# Minibinder designs against Tetranychidae NATD1

Target, protein NATD1 from Tetranychidae (possibly one domain of it): MAYVRGTLRSLLEMPLKSAPPMVKLNLSTLSVHHDQDSNEFTISCGKGGDKAVLNYEYLANDLVELYHTEVPVTCRGQGVAKLLAQAAFQFVVDNNLRAKVTCTYLQRFLSKNPEREFLKHVVS

Starting binder, 92 residues: EEFRELLEELSKVRGKHLEETLRGPNGEPVTVRISLISNNRVRVYFREFNFAVKFSKDQAIEYFRELVALLFESREAAEELLERWKRRVAAQ

Folding the sequences together gives this model.
């Protein structure tokens, strides 16, 4: 395979970029932001504006796919993935959506936290 | 170019995303999704690689083929994805 313009460096820089800046409330009490235009939940949790993210997509008007969770190394150890999961499932419950869970972290989250309210909205 | 047209058509696709599964570099299936996440931005998601990246439409035109070529070890993979996505748009 041939590389034209240092493609590897560009790849390393892109996955951690996040769209809008977030107002940081308190590093000891992280807050989840829901960007409905980008179909994602974010937490600003690392140095230099690093963000943990959870991505979803609408498959139908009342059905979302929760498909990707990503936590930068600088955000690890703060429980941010759990906070993202809780926010996403609460959004599903609050809006009476069906949720297809294809993200392996979120599948594990549900297994470890089998809240009946969340599970009622999960479809295969 | 064809890719620019595809990106413009993405706003008209139901759900504003397209998904296809191709053979990865080791013969494994790799599902690739492209989604419109705002009027001028897209997200490309590689399920089995557990990897997503955001591009402006201009960045996608500049970098998408090289990204796929790197990940799939095949320049043909990017053109196959675009061709399949174009057929998906036509079927909508």
């Amino acid at each position: 395979m041939a590389y034209v313009r240092g493609t590897l460096r560009s790849l390393l820089e892109m996955p951690l970029k996040s769209a809008p800046p977030m107002v940081k409330l308190n590093l000891s009490t992280l807050s989840v932001h829901h960007d409905q235009d980008s179909n994602e939940f974010t937490i600003s949790c690392g140095k230099g504006g690093d963000k943990a993210v959870l991505n979803y997509e609408y498959l139908a008007n009342d059905l979302v796919e929760l498909y990707h969770t990503e936590v930068p190394v600088t955000c690890r150890g703060q429980g941010v993935a759990k906070l993202l999961a809780q926010a996403a499932f609460q959004f599903v419950v609050d809006n009476n959506l069906r949720a297809k869970v294809t993200c392996t972290y979120l599948q594990r989250f549900l297994s470890k936290n089998p809240e009946r309210e969340f599970l009622k909205h999960v479809v295969s | 170019e064809e890719f620019r047209e595809l990106l413009e058509e993405l706003s008209k696709v139901r759900g504003k995303h397209l998904e296809e599964t191709l053979r990865g570099p080791n013969g494994e299936p790799v599902t690739v999704r492209i989604s419109l996440i705002s009027n001028n931005r897209v997200r490309v998601y590689f399920r089995e690689f557990n990897f997503a990246v955001k591009f402006s439409k201009d960045q996608a035109i500049e970098y998408f083929r090289e990204l796929v070529a790197l990940l799939f070890e095949s320049r043909e993979a990017a053109e196959e994805l675009l061709e399949r996505w174009k057929r998906r748009v036509a079927a909508q």

The site centred on a sheet of the target, where the acidic Glu40, Glu57 and Glu65 lay near Ser38, Asn55, Tyr67 and His68. The starting binder met it with its own strands, largely through salt bridges and hydrogen bonds. All structures and binding outcomes here are computed predictions, with no measurements behind them.

A script chose the mutations and applied each set to the running best, initially the starting binder. Below, residues belong to the binder unless marked as the target's.

Design 1. Arg43Thr/Glu73Asp changed a strand and a loop. Arg43 had formed a salt bridge with target Glu40 and hydrogen bonds to target Asn55, Tyr67 and the Ser38 backbone, while Glu73 only grazed target Met1. The sequence containing both mutations was predicted to bind far more loosely. No reliable complex emerged. Threonine is short and uncharged, so the loss of arginine's network was the likelier cause.

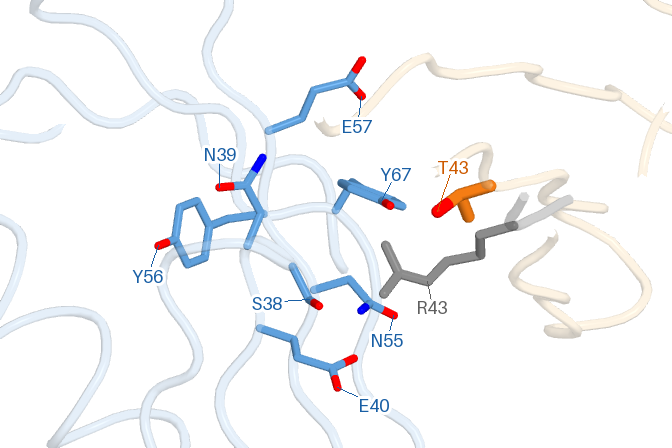
Arg43Thr near target Glu40, Asn55 and Tyr67, with the old side chain in gray, the new one in orange and target residues in blue. In every panel, a dashed line is a polar contact in that particular model; the discussion ignores those that don't recur across predictions.

Design 2. Arg47His/Glu62Trp replaced a loop arginine paired with target Glu65 and a helix glutamate with no lasting target contact. Predicted binding after the change was greatly reduced. The binder could not be placed with certainty. Histidine, shorter and mostly neutral, probably could not keep the salt bridge, but the bulky tryptophan may also have mattered.

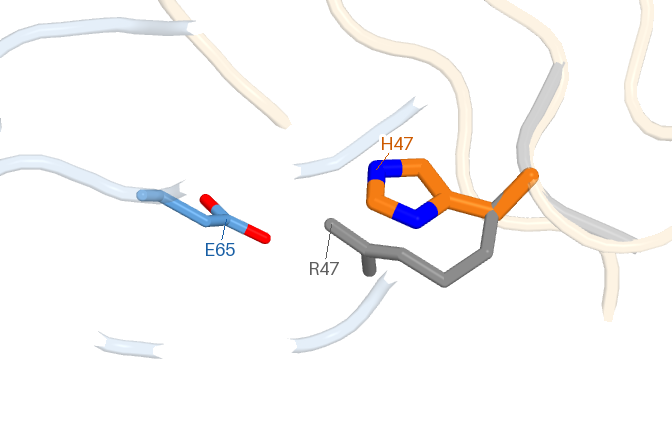
Arg47His beside target Glu65.

Design 3. Arg43Leu/Tyr63Gln altered the arginine reaching target Glu40 and Asn55, along with a helix tyrosine that had no regular partner on the target. The variant's computed affinity decreased sharply, and its position was unresolved. Leucine offers neither charge nor side-chain hydrogen bonds, which plausibly suited this polar patch poorly, though the mutations were not separated.

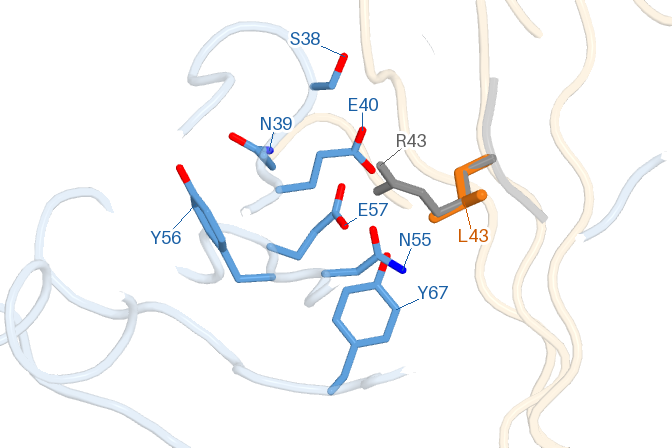
Arg43Leu near target Glu40, Asn55 and Tyr67.

Design 4. Arg47Gly/Lys54His exchanged two basic residues, the loop partner of target Glu65 and a strand partner of target Glu40. The variant behaved in the model as a severely compromised binder, with no dependable binding mode. Giving up two positive charges against an acidic surface was a likely reason.

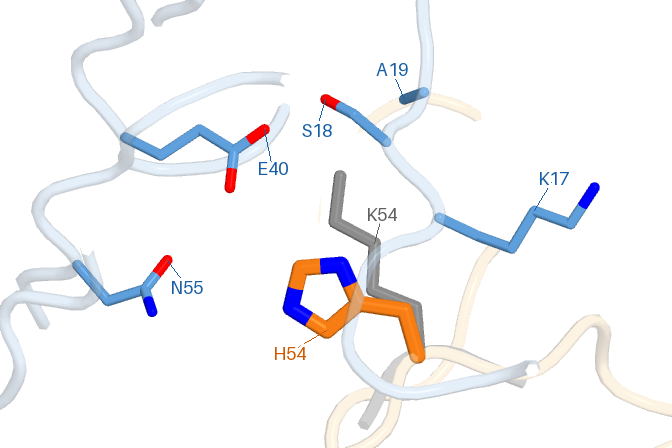
Lys54His near target Glu40 and Asn55.

Design 5. Arg33Met/Arg43Thr/Leu70Trp replaced the strand arginines paired with target Glu65 and Glu40, respectively, and a helix leucine that brushed target Leu8. With these mutations, predicted binding came out far weaker than for the running best. There was no trustworthy structure to inspect. Lost charge pairing could account for it, as could crowding by tryptophan.

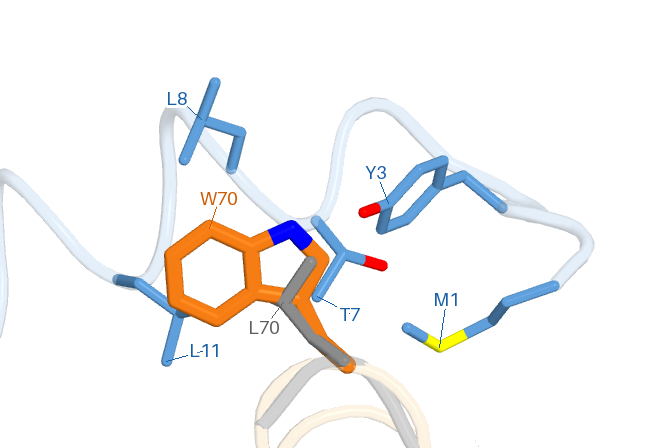
Leu70Trp near target Thr7, Leu8 and Leu11.

Design 6. Ser38Leu/Phe51Lys/Leu71Phe changed two strand residues in slight contact with target Asp37 and His68, respectively, and a helix residue with no consistent contact. The combination improved predicted binding and became the running best. The binder shifted: Leu38 lay against target Asp37 and shared a backbone hydrogen bond with it, Lys51 formed a salt bridge with target Glu70, and Phe71 stayed unengaged. Asn50 gained a hydrogen bond to the backbone of target Thr69, while Arg47 lost target Glu65. The new backbone and charge pairings probably helped, but no single mutation could be credited.

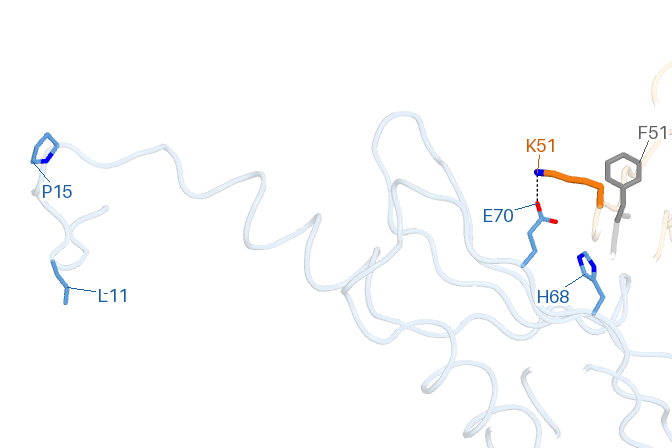
Phe51Lys near target His68 and Glu70.

Design 7. Arg43Glu reversed the charge at the centre of the network with target Ser38, Glu40, Asn55 and Tyr67. The sequence containing it was predicted to bind much more loosely and found no settled position. Glutamate would be expected to repel target Glu40. This single mutation supported the idea that losing Arg43 had also hurt the earlier designs.

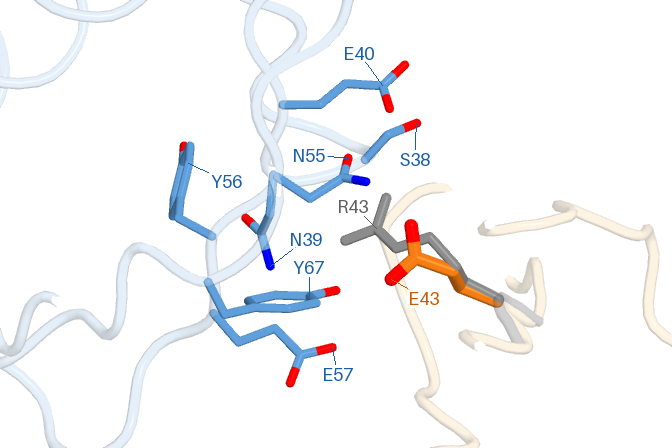
Arg43Glu near target Glu40, Asn55 and Tyr67.

Design 8. Leu38Pro/Lys54Tyr replaced the leucine bonded through its backbone to target Asp37 and the lysine paired with target Glu40. Modelled binding afterwards was heavily reduced, and the complex was ill-defined. Proline lacks a backbone NH and distorts strands, while tyrosine cannot form a salt bridge, so either could have been responsible.

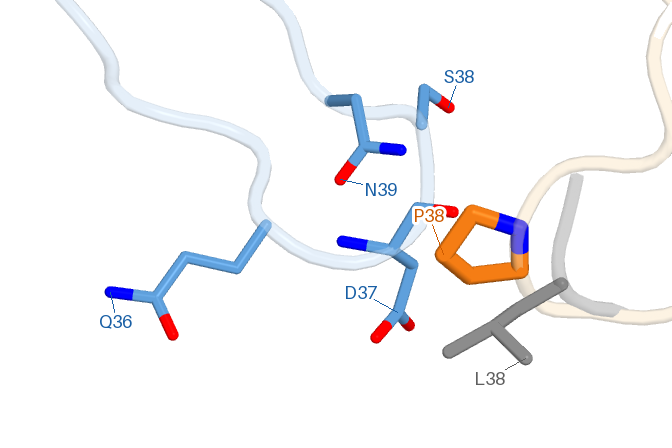
Leu38Pro beside target Asp37 and Ser38.

Design 9. Asn50Gly removed the side chain of a strand residue hydrogen-bonded to target His68 and the backbone of target Thr69. The variant's predicted affinity decreased steeply, with no credible docking. Glycine probably cost the side-chain bonds, and its flexibility may have loosened the backbone bond to target His68 too.

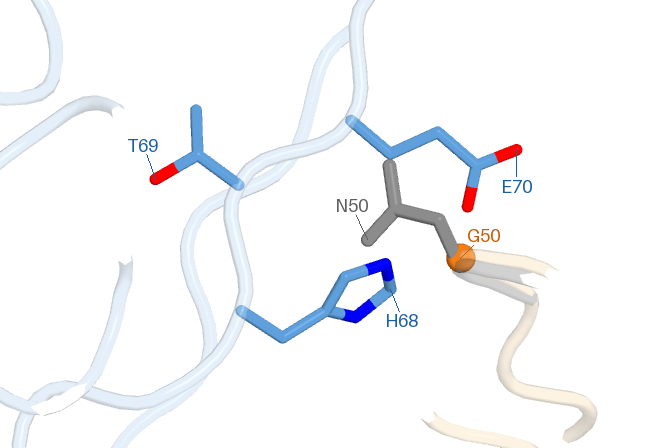
Asn50Gly beside target His68, Thr69 and Glu70.

Design 10. Asn50Lys/Lys51Leu altered the neighbours that held target His68, Thr69 and Glu70. The variant was modelled as a much poorer binder whose placement remained uncertain. Moving the positive charge along by one residue evidently did not compensate: lysine lacks asparagine's compact amide, and leucine cannot pair with a carboxylate.

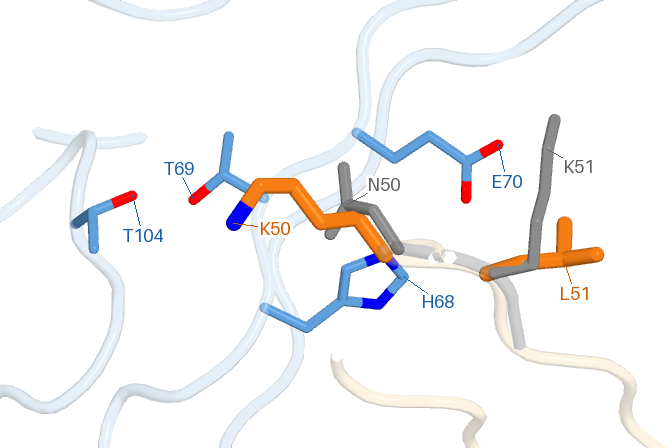
Asn50Lys/Lys51Leu near target His68, Thr69 and Glu70.

Design 11. Arg14Met/Leu38Val changed a loop arginine at the fringe of target Leu59 and the leucine lying on target Asp37. With this pair, computed binding came out far below the running best. No clear arrangement was obtained. Valine may have disturbed the backbone pairing, and the sparse contact of Arg14 gave little clue to its share.

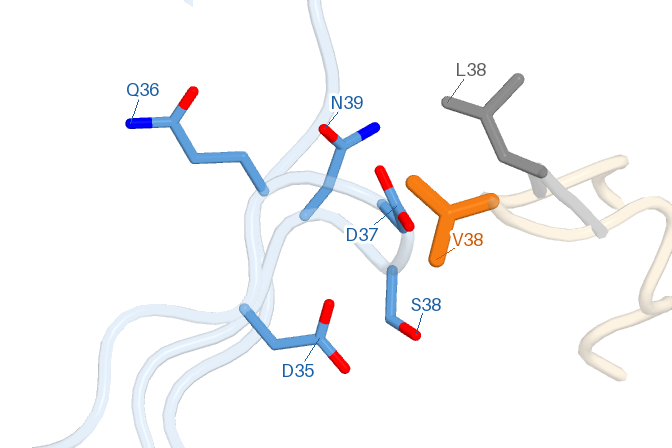
Leu38Val near target Asp35, Asp37 and Ser38.

Design 12. Leu38Val alone shortened the residue that both touched and hydrogen-bonded to target Asp37. It impaired predicted binding, though less drastically than the preceding pair, suggesting that Arg14Met had added to that loss. Val38 still touched target Asp37, but the backbone bond was gone, perhaps because branching near the main chain altered the fit. New contacts from Phe55 to target Leu11 and from Tyr63 to target Thr7 did not make up for it.

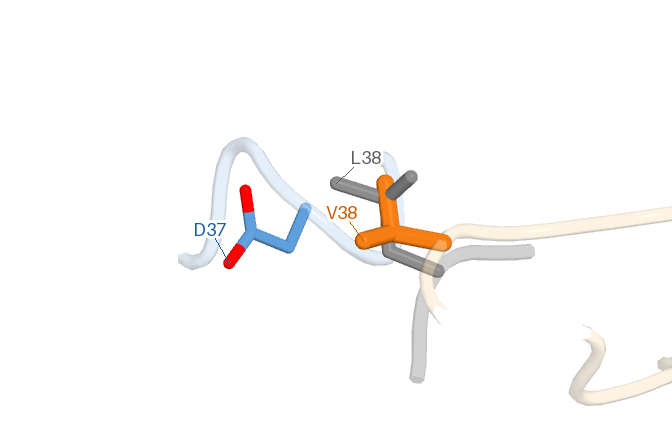
Leu38Val beside target Asp37.

Design 13. His17Thr/Asn39Tyr/Lys51Asp replaced a strand histidine resting on target Glu57, a loop asparagine hydrogen-bonded to target Asp37, and the lysine paired with target Glu70. The sequence containing them was predicted to bind far less tightly, without a reliable geometry. Aspartate facing target Glu70 was an obvious suspect, although all three contacts were at risk.

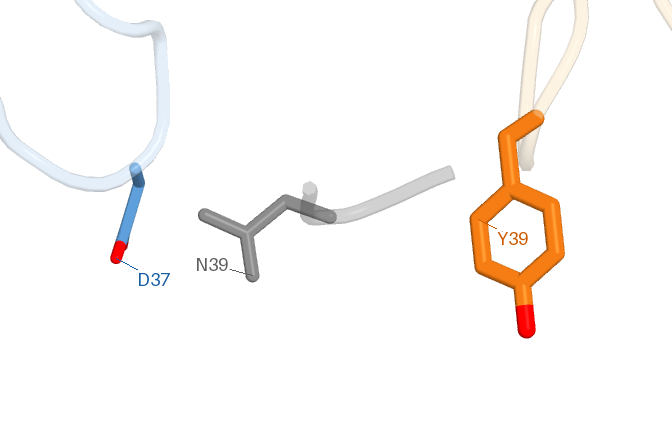
Asn39Tyr beside target Asp37.

Design 14. Asn39Asp/Arg41Leu/Tyr45His changed the hydrogen-bond partners of target Asp37, Ser38 and the Tyr67 backbone, respectively. Tyr45, on a strand, had also leaned on target Tyr67 and His68. Expected binding after these changes was strongly reduced, and the model did not settle on an interface. Aspartate may have repelled target Asp37, and histidine probably lacked tyrosine's reach.

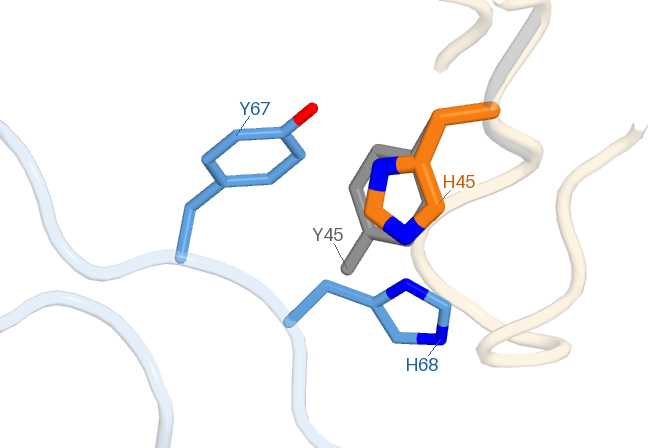
Tyr45His beside target Tyr67 and His68.

Design 15. Ser35Arg/Arg41Tyr/Arg43Ser altered strand residues hydrogen-bonded to target Glu57 and Ser38, as well as the arginine paired with target Glu40. The variant's modelled affinity decreased greatly, leaving no interpretable contacts. This fitted the other Arg43 replacements, and a new arginine near target Glu57 apparently could not rescue the design.

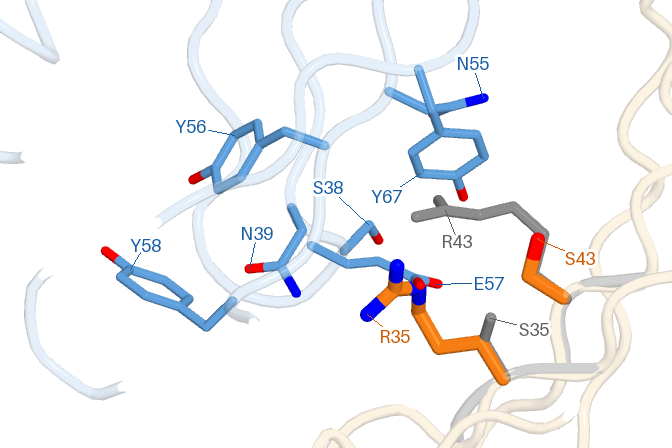
Ser35Arg/Arg43Ser near target Asn55, Glu57 and Tyr67.

Design 16. Arg33Lys/Ala52Thr changed two strand residues. Arg33 had paired with target Glu65 and lain against target Tyr67, while Ala52 skimmed target Asn55, His68 and Glu70. The variant behaved in the prediction as a badly compromised binder with no well-defined position. Charge was preserved, so arginine's flat guanidinium group may have mattered, or threonine may have been too large for its place.

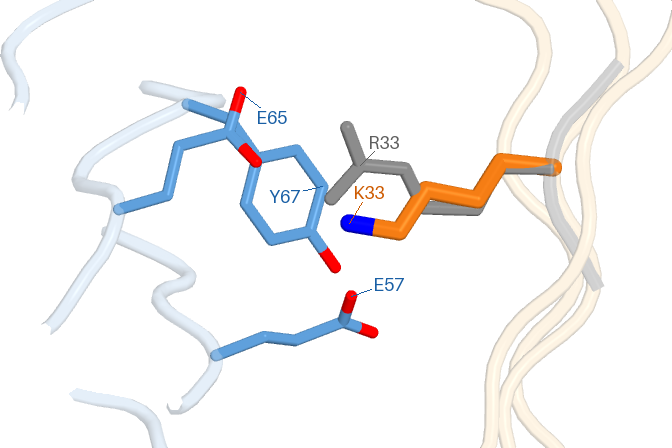
Arg33Lys near target Glu57, Glu65 and Tyr67.

Design 17. Ile37Leu exchanged the strand residue resting on target Ser38 for its isomer. With it, predicted binding came out far stronger, and it became the running best. Leu37 kept the same partner, while Val53, Phe55 and Tyr63 gained contacts with target Leu12, Leu11 and Thr7, respectively. Arg41 lost its hydrogen bond to target Ser38. Moving the side-chain branch outward may have let the binder settle against the target's helix, although two of those contacts had also appeared with Leu38Val and could not alone explain the gain.

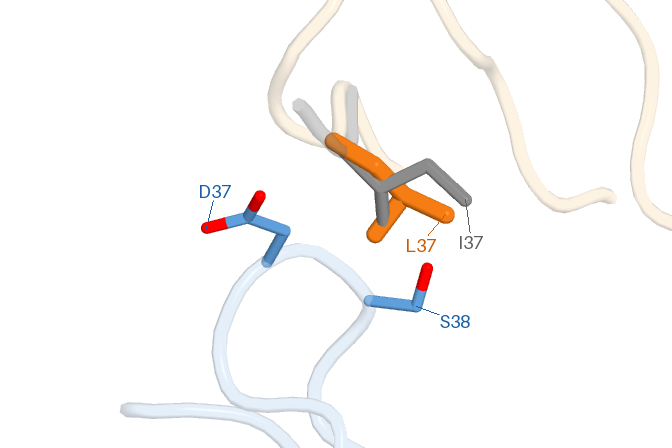
Ile37Leu beside target Asp37 and Ser38.

Design 18. Gly15Arg/Asp58Glu changed a loop glycine marginally touching target Glu57 and Tyr58, and a helix aspartate without a persistent contact. The pair improved computed binding and was carried forward as the running best. Arg15 only grazed target Leu59, and Glu58 remained unengaged. Arg33 lost a salt bridge with target Glu57, and Arg43 its hydrogen bond to target Tyr67. The contacts did not explain the improvement.

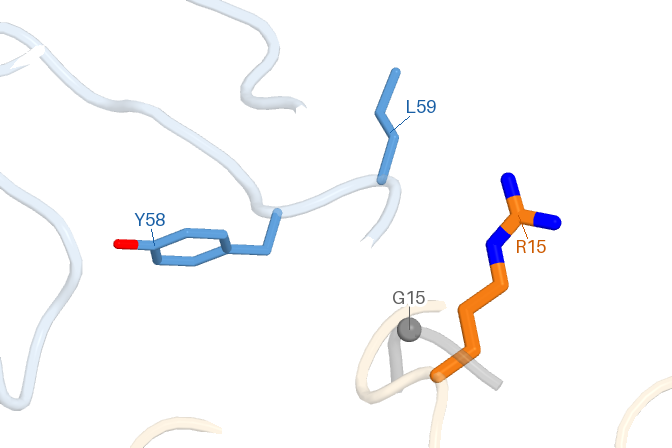
Gly15Arg near target Tyr58 and Leu59.

Design 19. Leu37Ala/Asn50Ala trimmed the residue on target Ser38 and the one bonded to target His68 and Thr69. The sequence containing both was predicted to bind far more loosely, and no convincing complex formed. Losing the asparagine may have sufficed, as in design 9, and alanine at 37 probably left a gap as well.

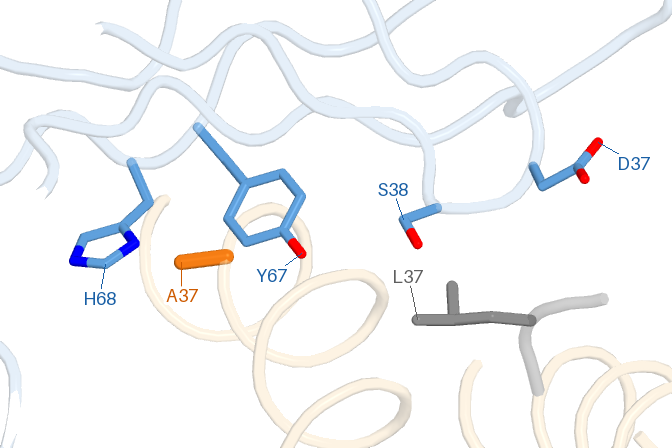
Leu37Ala near target Asp37 and Ser38.

The best overall was design 18, carrying Gly15Arg/Ile37Leu/Ser38Leu/Phe51Lys/Asp58Glu/Leu71Phe. It was predicted to bind far better than the starting binder, through a confidently modelled interface.

Final sequence: EEFRELLEELSKVRRKHLEETLRGPNGEPVTVRISLLLNNRVRVYFREFNKAVKFSKEQAIEYFRELVALFFESREAAEELLERWKRRVAAQ

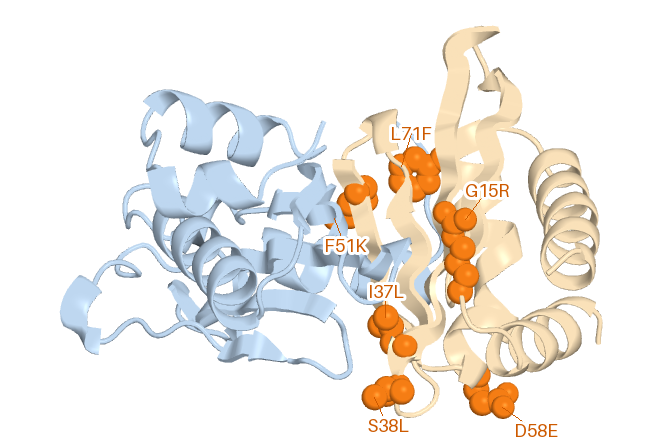
The final complex, with the target in pale blue, the binder in pale orange and side chains that differ from the start as orange spheres.

The predictions favored a binder that met the target's acidic sheet with basic side chains: Arg43 and Lys54 at target Glu40, Arg33 at target Glu65, and Lys51 at target Glu70. Hydrogen bonds surrounded these, from Ser35 to target Glu57, Asn39 to target Asp37, Tyr45 to target Tyr67, and Asn50 to target His68 and Thr69. Single mutations gave the clearest support for arginine at 43, asparagine at 50, and leucine over a β-branched residue at both 37 and 38, beside target Ser38 and Asp37.

The favored design also covered a largely nonpolar patch formed by target Val4, Thr7, Leu8, Leu11 and Leu12, chiefly with the aromatic Phe55 and Tyr63 and the aliphatic Leu67 and Leu70, although none was tested alone. The predictions argued against replacing Arg43 or Asn50, disturbing the backbone bond at 38, and placing acidic side chains opposite the target's carboxylates.